The target is a bacterial protein containing a phosphotyrosine protein phosphatase I domain. Its site is a surface of helices and loops, where aromatic and aliphatic side chains lie among several acidic ones.

The target sequence is: MNLLAEKHPRRVLVICTGNSCRSQMAQGLINHDLHNMWVAESAGVIASGVNPRAIQVLTELGIDITHHTSKTIDAVIDQPFDLVVTVCDYAKQVCPVFPRAEATYHMPFTDPVFATDLPDDLALPAFREVRDQIRQQLIPFLRDHPQNK

The starting design, a 68-residue helical minibinder, is: DEKKIIFAIRVEQLADFFKKRALTDKRPEALERLGGMAVEILAKLEAGEDEEAEKMMEELKEEVKKLN

Folding the sequences together gives this model.
Amino acid sequence: MNLLAEKHPRRVLVICTGNSCRSQMAQGLINHDLHNMWVAESAGVIASGVNPRAIQVLTELGIDITHHTSKTIDAVIDQPFDLVVTVCDYAKQVCPVFPRAEATYHMPFTDPVFATDLPDDLALPAFREVRDQIRQQLIPFLRDHPQNK
Amino acid sequence: DEKKIIFAIRVEQLADFFKKRALTDKRPEALERLGGMAVEILAKLEAGEDEEAEKMMEELKEEVKKLN
Repeated sequence: MNLLAEKHPRRVLVICTGNSCRSQMAQGLINHDLHNMWVAESAGVIASGVNPRAIQVLTELGIDITHHTSKTIDAVIDQPFDLVVTVCDYAKQVCPVFPRAEATYHMPFTDPVFATDLPDDLALPAFREVRDQIRQQLIPFLRDHPQNK
Repeated sequence: DEKKIIFAIRVEQLADFFKKRALTDKRPEALERLGGMAVEILAKLEAGEDEEAEKMMEELKEEVKKLN
């Protein structure tokens, strides 16, 4: 990424419980769909590893997140973020203050992690539905977010 | 403490998923049984029987493999 060419694109942190499914998919979707407006990072209350089903359903869209890492909020607490988005109720409850963030927003999505080890005909639809809800709700929210703050 | 809270949240999601899917899946008795196991795991966590809850979660995982 060339920040000078993009005139300093804004940074968004997406936080979920495990940093395995929702926030990982959100990070991939934001960096793909909004690459010239936002740089996305993700973290969790715990670090559960990047979920293989999340990788699989993003690959279906041509989005590669195989290089993503799963990490806790502590790993990113000192980074400057313009916006923080919590995507589960537990993350909202325990999210620390990010003093350089303009705001912290809450946009909850169902956690598909429970479906990981189910057969494909149960697991993939659950992950696809959450992937698509994130793309349909979070991406337009960020695209339309006021840019001059 | 955070891991126990997260474990309970995920088991609750699993119980709800099995209950709802049993209404439409070709394997309704198997999914209902899995839902019942998930509910019992929650009850054991609420009672502070964490070791028993973890043991039953491993049993649930083995039963899920039988859906394949």

All structures and binding outcomes here are predictions, with no experimental measurement behind them.

The starting design has no reliable placement on the target, so its residues have no assignable partners. The first swap, E46D, shortens an acidic side chain in the binder's second helix. It is predicted to be neutral. The pose remains undefined, and Glu46 stays.

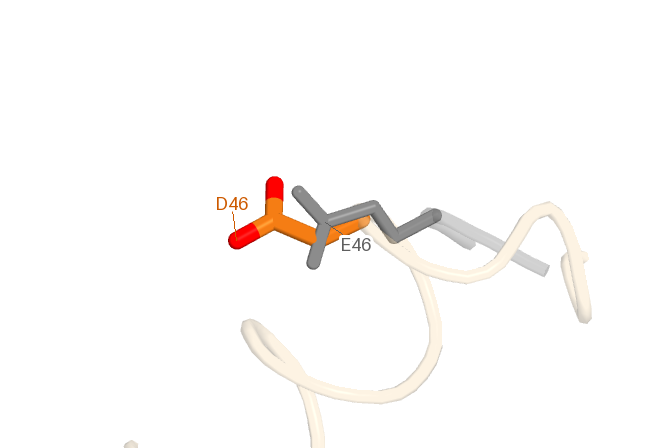
The E46D swap, with no target residue near enough to draw; close-ups show old side chains in gray, new ones in orange and target residues in blue. Each close-up shows one of several predicted models, with close polar atoms joined by dashes; some don't hold up in repeat predictions, and the text doesn't count them.

The next design combines R10N, Q13N, L14D and F17Y along the first helix, again at positions without known partners. The calculation disfavors it relative to the start. There is still no dependable pose. Replacing a leucine with aspartate could cost both helix stability and hydrophobic surface, but the individual effects cannot be separated.

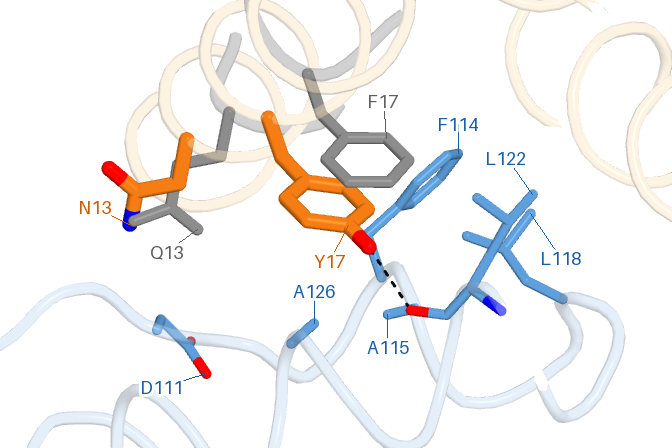
F17Y and Q13N, with target residues including Asp111, Phe114, Leu118 and Leu122.

L14F, on its own, puts an aromatic ring in place of the binder's Leu14, which has no defined contact. Predicted affinity is essentially unchanged. The binder remains unplaced, so this says little about how a ring would fit at an interface, and the swap is not kept.

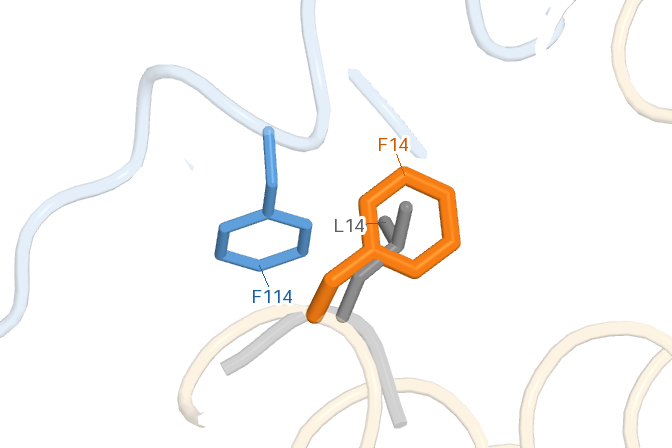
L14F beside the target's Phe114.

L14F is then combined with R10V in the same helix and L67K in the third, none of the old residues having an established partner. This set is predicted to be deleterious. No clear pose emerges to explain why, and the start remains the best design so far.

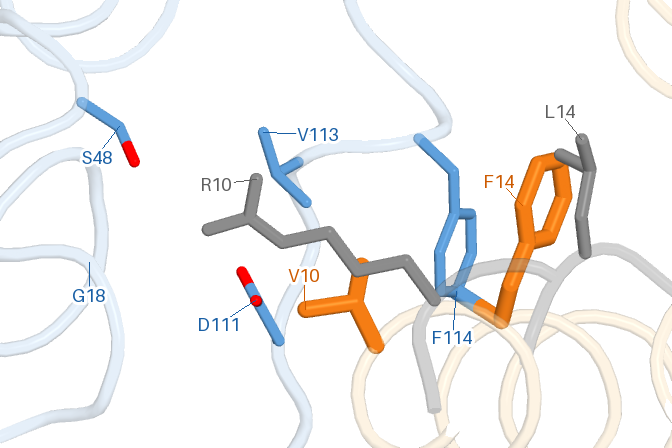
R10V and L14F, with target residues including Asp111, Val113 and Phe114.

R21V exchanges a long, charged side chain in the first helix, also without assignable contacts, for a small branched one. Predicted affinity increases, and this becomes the best design so far. The binder now takes up a defined pose, although Val21 itself has no consistent partner. Removing the arginine may let the helix settle against the target, but the contacts do not establish that.

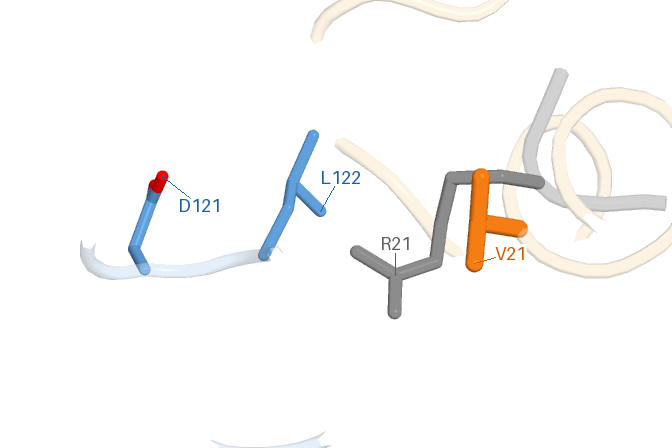
R21V near the target's Asp121 and Leu122.

With Val21 in place, E2L changes a glutamate near the binder's N terminus that only grazes the target's Val45, Ile46 and Tyr90. The calculation favors the swap, and it is carried forward. Leu2 rests against Tyr90, whose aromatic ring probably suits a hydrocarbon side chain better than a carboxylate. The gain comes even though the binder's Asp25 now lies near a like charge, the target's Asp121.

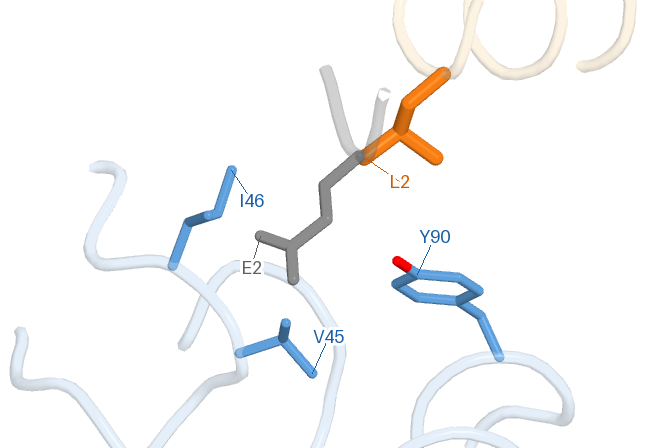
E2L with the target's Val45, Ile46 and Tyr90.

D25E, R27L and L31I alter the loop after the first helix and the beginning of the second. The binder's Asp25 is close to the target's Asp121, Arg27 forms a salt bridge with that same aspartate, and Leu31 brushes the target's Leu122. Predicted affinity decreases sharply, and the pose becomes uncertain. A plausible cause is that the loop loses a complementary positive charge while retaining a repulsive negative one, though Arg27 is not changed alone.

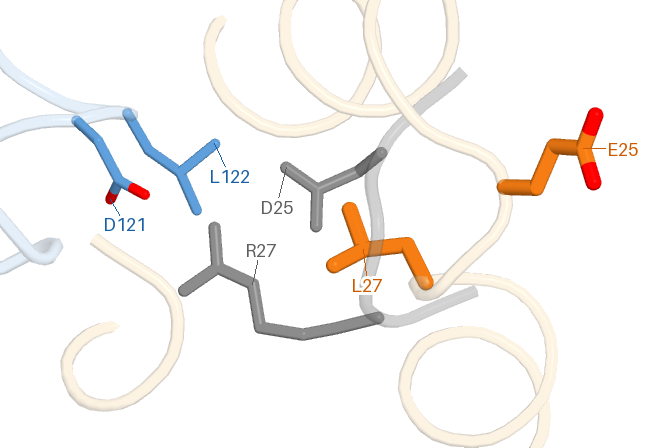
R27L and D25E, laid onto the earlier design's pose, with the target's Asp121 and Leu122.

F7M replaces a first-helix phenylalanine that makes no persistent contact with the target. The predicted effect is neutral. Met7 finds no partner either, as expected for a position outside the interface, and Phe7 is retained.

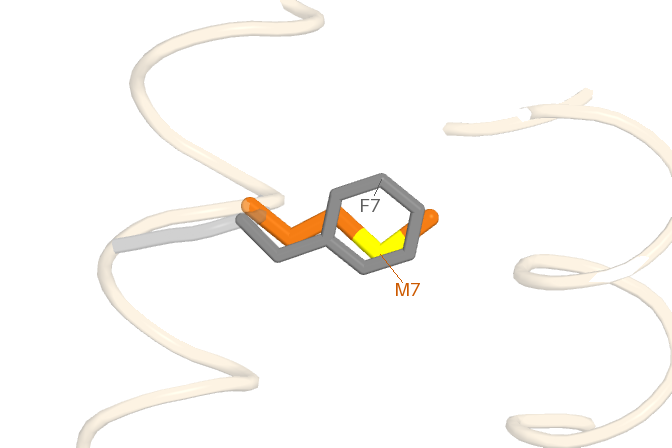
F7M, with no target residue close enough to be shown.

L14W returns to the binder's Leu14, which now packs against the target's Phe114. The calculation strongly disfavors this single swap. The binder no longer has a reliable pose, which suggests that the indole is too large for the space between the helix and the target. The earlier neutral result with phenylalanine came from a binder with no defined pose to lose.

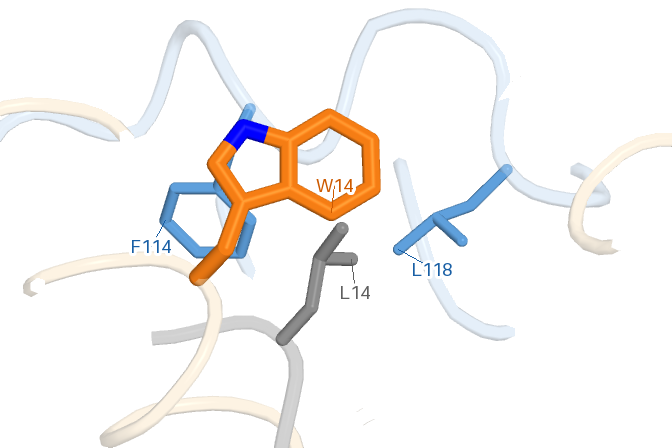
L14W with the target's Phe114 and Leu118.

The next design carries L2R, F18L and R27E. On the target, Tyr90 is the partner of the binder's Leu2, Leu118 that of Phe18, and Asp121 the salt-bridge partner of Arg27. The combination is predicted to be highly deleterious, and no firm placement survives. Glutamate at position 27 would turn attraction into repulsion, and arginine at position 2 puts charge into a hydrophobic contact. Any of the swaps could contribute.

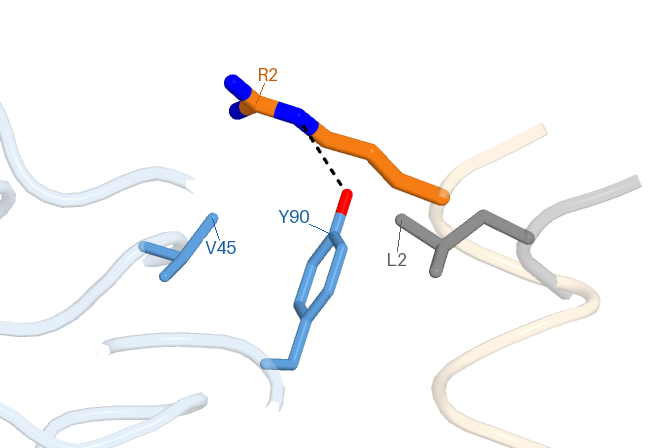
L2R with the target's Val45 and Tyr90.

Q13L, L14F and F18Y all fall in the middle of the first helix. The binder's Gln13 hydrogen-bonds to the backbone of the target's Asp111 and, like Leu14, lies against its Phe114, while Phe18 meets its Leu118. Here too predicted affinity decreases steeply, and the pose is lost. Leucine cannot make the hydrogen bond, and the other swaps add bulk. Crowding at position 14 would agree with the tryptophan result, but is not isolated here.

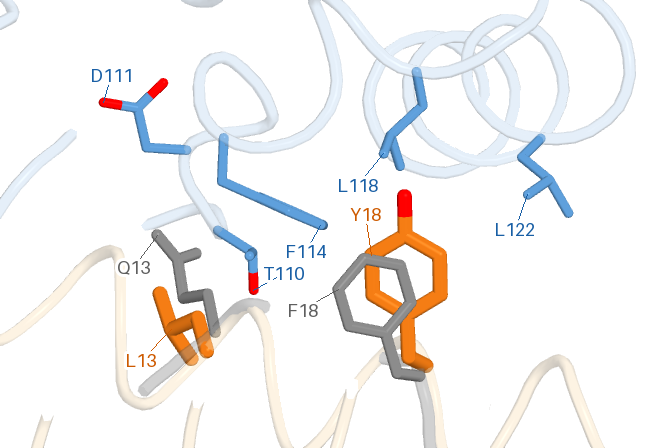
Q13L and F18Y, laid onto the earlier design's pose, with target residues including Asp111, Phe114 and Leu118.

L2E, G35Y and V64A span all three helices. The binder's Leu2 contacts the target's Tyr90, Gly35 has no regular partner, and Val64 sits against the target's Leu118. The design is disfavored by the calculation. Glu2 only skims the target's Val45 and Tyr90, Ala64 scarcely reaches its Leu118 and Pro119, and Tyr35 adds no steady contact. The binder's Gln13 also loses its hydrogen bond, while its Asp25 moves away from the target's Asp121. Thinner hydrophobic packing is the likely cost, consistent with the earlier gain from E2L.

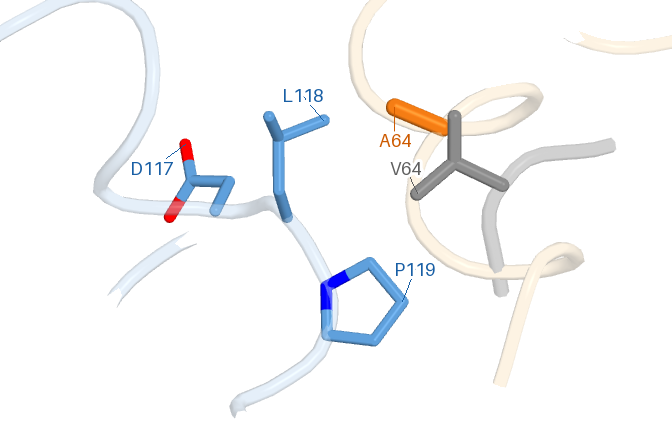
V64A with the target's Asp117, Leu118 and Pro119.

The best design so far still carries only R21V and E2L. F17Y now adds a hydroxyl to a binder ring that lies across the target's Phe114, Leu118 and Leu122. This swap is predicted to be beneficial and is kept. Tyr17 preserves that packing, reaches the target's Ala126 and hydrogen-bonds to the backbone of Leu122. It probably gains by adding a polar anchor without giving up the ring. The same swap was part of an earlier disfavored set, which shows how little a group's outcome says about each member.

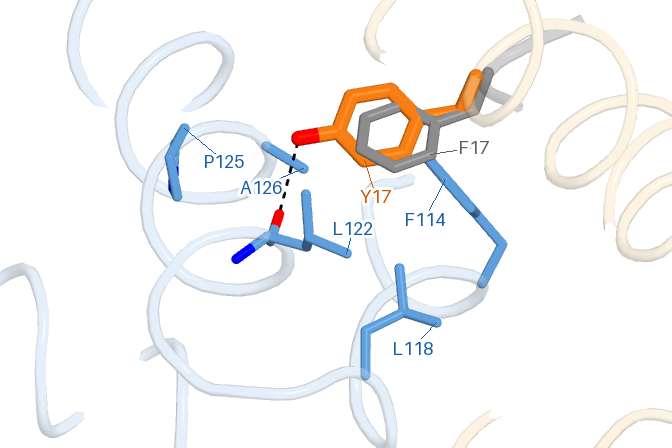
F17Y with the target's Phe114, Leu118, Leu122, Pro125 and Ala126.

I5M, Q13N and M57Y are made on that background. The binder's Ile5 and Met57 have no stable contacts, while Gln13 touches the target's Phe114 and bonds to the backbone of its Asp111. Predicted affinity increases, and all three swaps are carried forward. Met5 reaches the target's Tyr90, Asn13 keeps the Phe114 contact but not the hydrogen bond, and Tyr57 lightly touches the target's Asp117. Elsewhere, the binder's Ile6 packs against the target's Thr17, and its Arg10 gains a salt bridge with the target's Asp117 and a hydrogen bond to the backbone of Val113. The broader interface seems to outweigh the lost bond, though no single swap can take the credit.

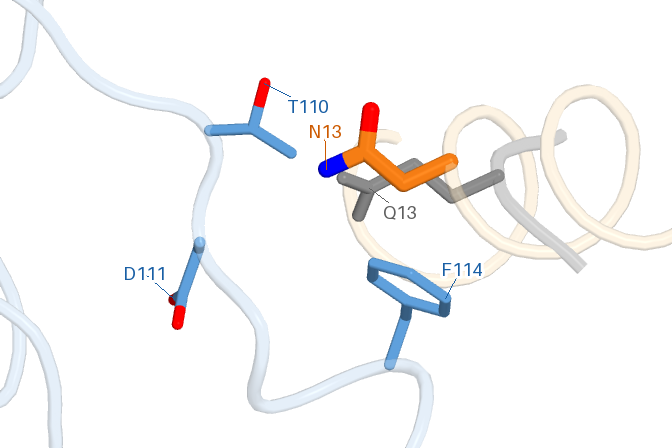
Q13N with the target's Thr110, Asp111 and Phe114.

V64M lengthens the third-helix side chain that rests on the target's Leu118. The calculation shows no real preference. Met64 extends to the target's Asp117 as well as Leu118, but the added contact brings no evident gain, so valine stays.

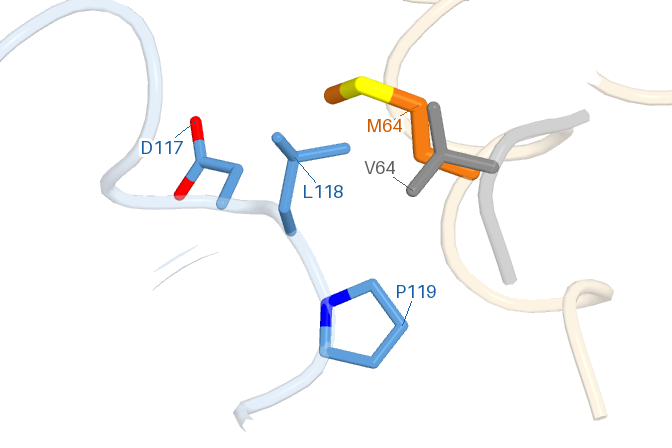
V64M with the target's Asp117, Leu118 and Pro119.

K61L removes the charge from a binder lysine that packs against the target's Asp117. It is predicted to be neutral and is not adopted. Leu61 makes only slight contact with the aspartate, suggesting that the lysine contributes little despite its complementary charge.

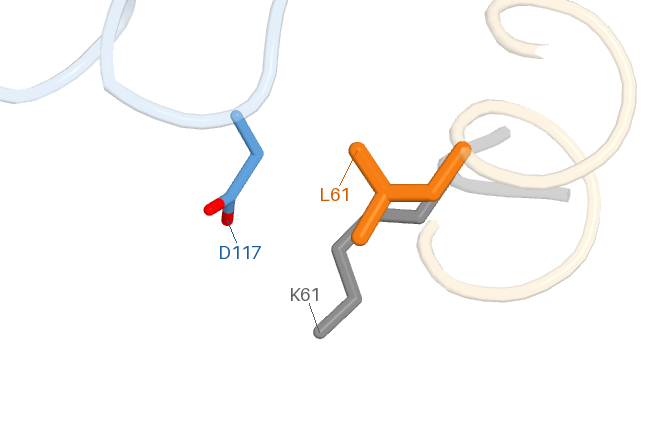
K61L beside the target's Asp117.

The next design brings together I6M, F18L, L34N and V64M. The binder's Ile6 packs against the target's Thr17 and Ile46, Phe18 and Val64 both contact its Leu118, and Leu34 has no consistent partner. The calculation favors the set, making it the best design so far. Met6 keeps the same partners, Leu18 only grazes Leu118, Asn34 stays out of contact, and Met64 again covers the target's Asp117 and Leu118. The binder's Arg10 loses its backbone hydrogen bond. These contacts do not readily explain the gain. Since V64M alone was neutral, the benefit presumably comes from the other swaps or from their combination.

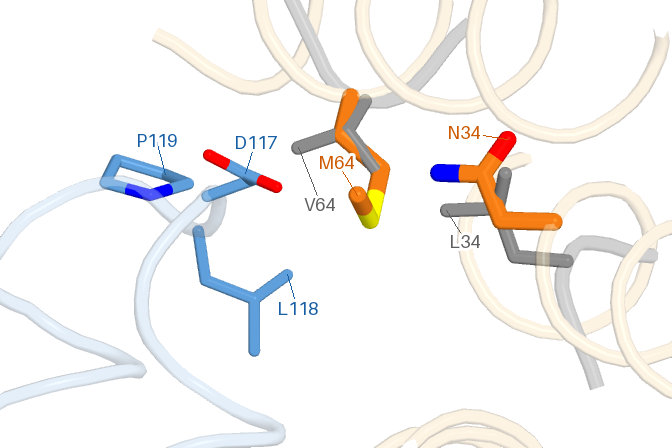
V64M and L34N, with the target's Asp117, Leu118 and Pro119.

V21F enlarges the binder's Val21, which by now packs against the target's Leu122. Predicted affinity decreases, and valine is retained. Phe21 still meets Leu122 and the binder's Leu2 picks up the target's Thr17, but a salt bridge between the binder's Lys20 and the target's Glu129 disappears. The ring may displace the helix slightly. Together with the original arginine, this suggests that the position suits a compact side chain.

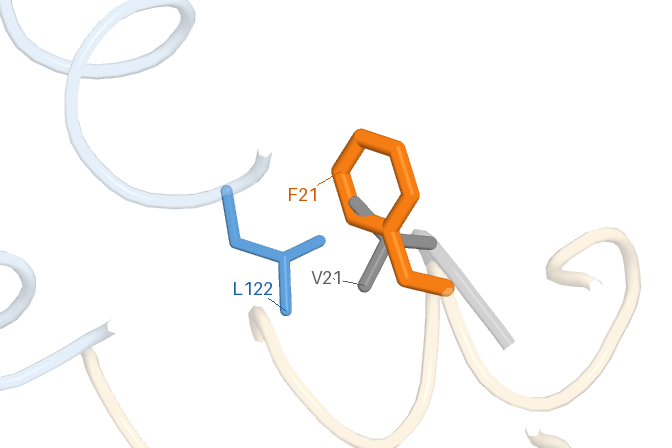
V21F against the target's Leu122.

L67Y places an aromatic residue near the binder's C terminus, where Leu67 contacts the target's Pro119. The swap is predicted to be deleterious. Tyr67 touches both Pro119 and the target's Leu122, but the binder's Tyr57 loses a hydrogen bond to the target's Asp117, and Met64 loses its packing against that residue. The larger side chain probably shifts the third helix, gaining contact at its tip at the expense of contacts further back.

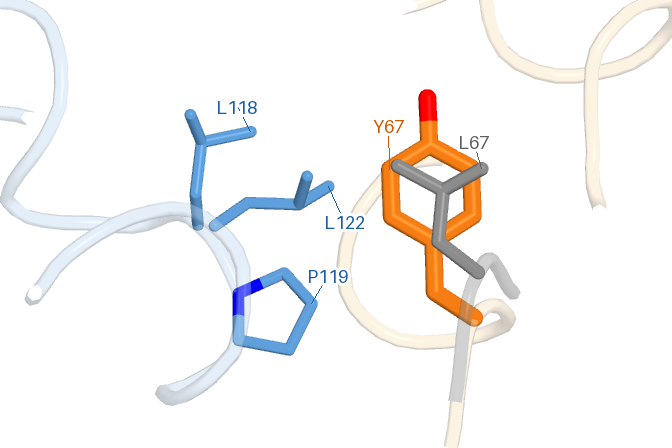
L67Y with the target's Leu118, Pro119 and Leu122.

The best design overall carries E2L, I5M, I6M, Q13N, F17Y, F18L, R21V, L34N, M57Y and V64M. The calculation strongly favors it over the start and models its interface with confidence.

Its sequence is: DLKKMMFAIRVENLADYLKKVALTDKRPEALERNGGMAVEILAKLEAGEDEEAEKMYEELKEEMKKLN

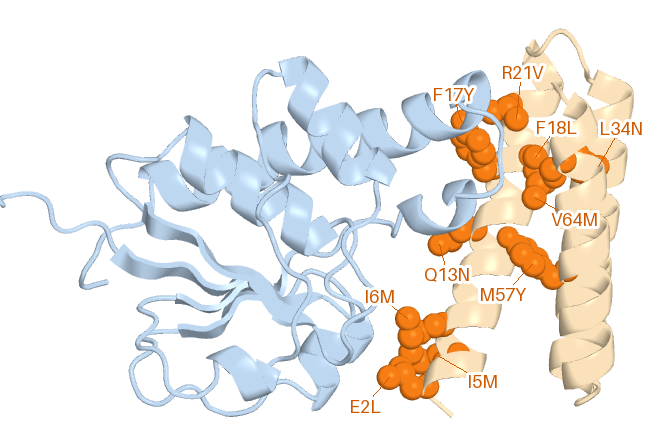
The whole final complex, with the target in pale blue, the binder in pale orange and side chains that differ from the start as orange spheres.

For this target, the predictions favor a binder whose first helix lays a largely hydrophobic face across Phe114, Leu118 and Leu122 of the target. On the binder, that means leucine at 14, a tyrosine at 17 that both packs and hydrogen-bonds to the target backbone, and a compact valine at 21, with Asn13 alongside. Near the N terminus, the binder's Leu2 and Met5 cover the target's Tyr90, while its Met6 meets the target's Thr17 and Ile46.

Around this core, the modelled interface pairs basic binder residues with target acids: Arg10 with Asp117, Lys20 with Glu129 and Arg27 with Asp121, although none is tested alone. The third helix adds support, with the binder's Tyr57 bonding to the target's Asp117, Met64 against its Leu118 and Leu67 against its Pro119. Valine serves about as well at binder position 64, as does leucine at 61.

The calculation disfavors tryptophan at binder position 14, phenylalanine or arginine at 21, tyrosine at 67 and glutamate at 2. Both designs that replace Arg27 also fare very poorly in the predictions, albeit with other swaps present. What the predictions favor overall is close-fitting hydrophobic side chains, bordered by complementary charges, without extra bulk where the helices already meet the target.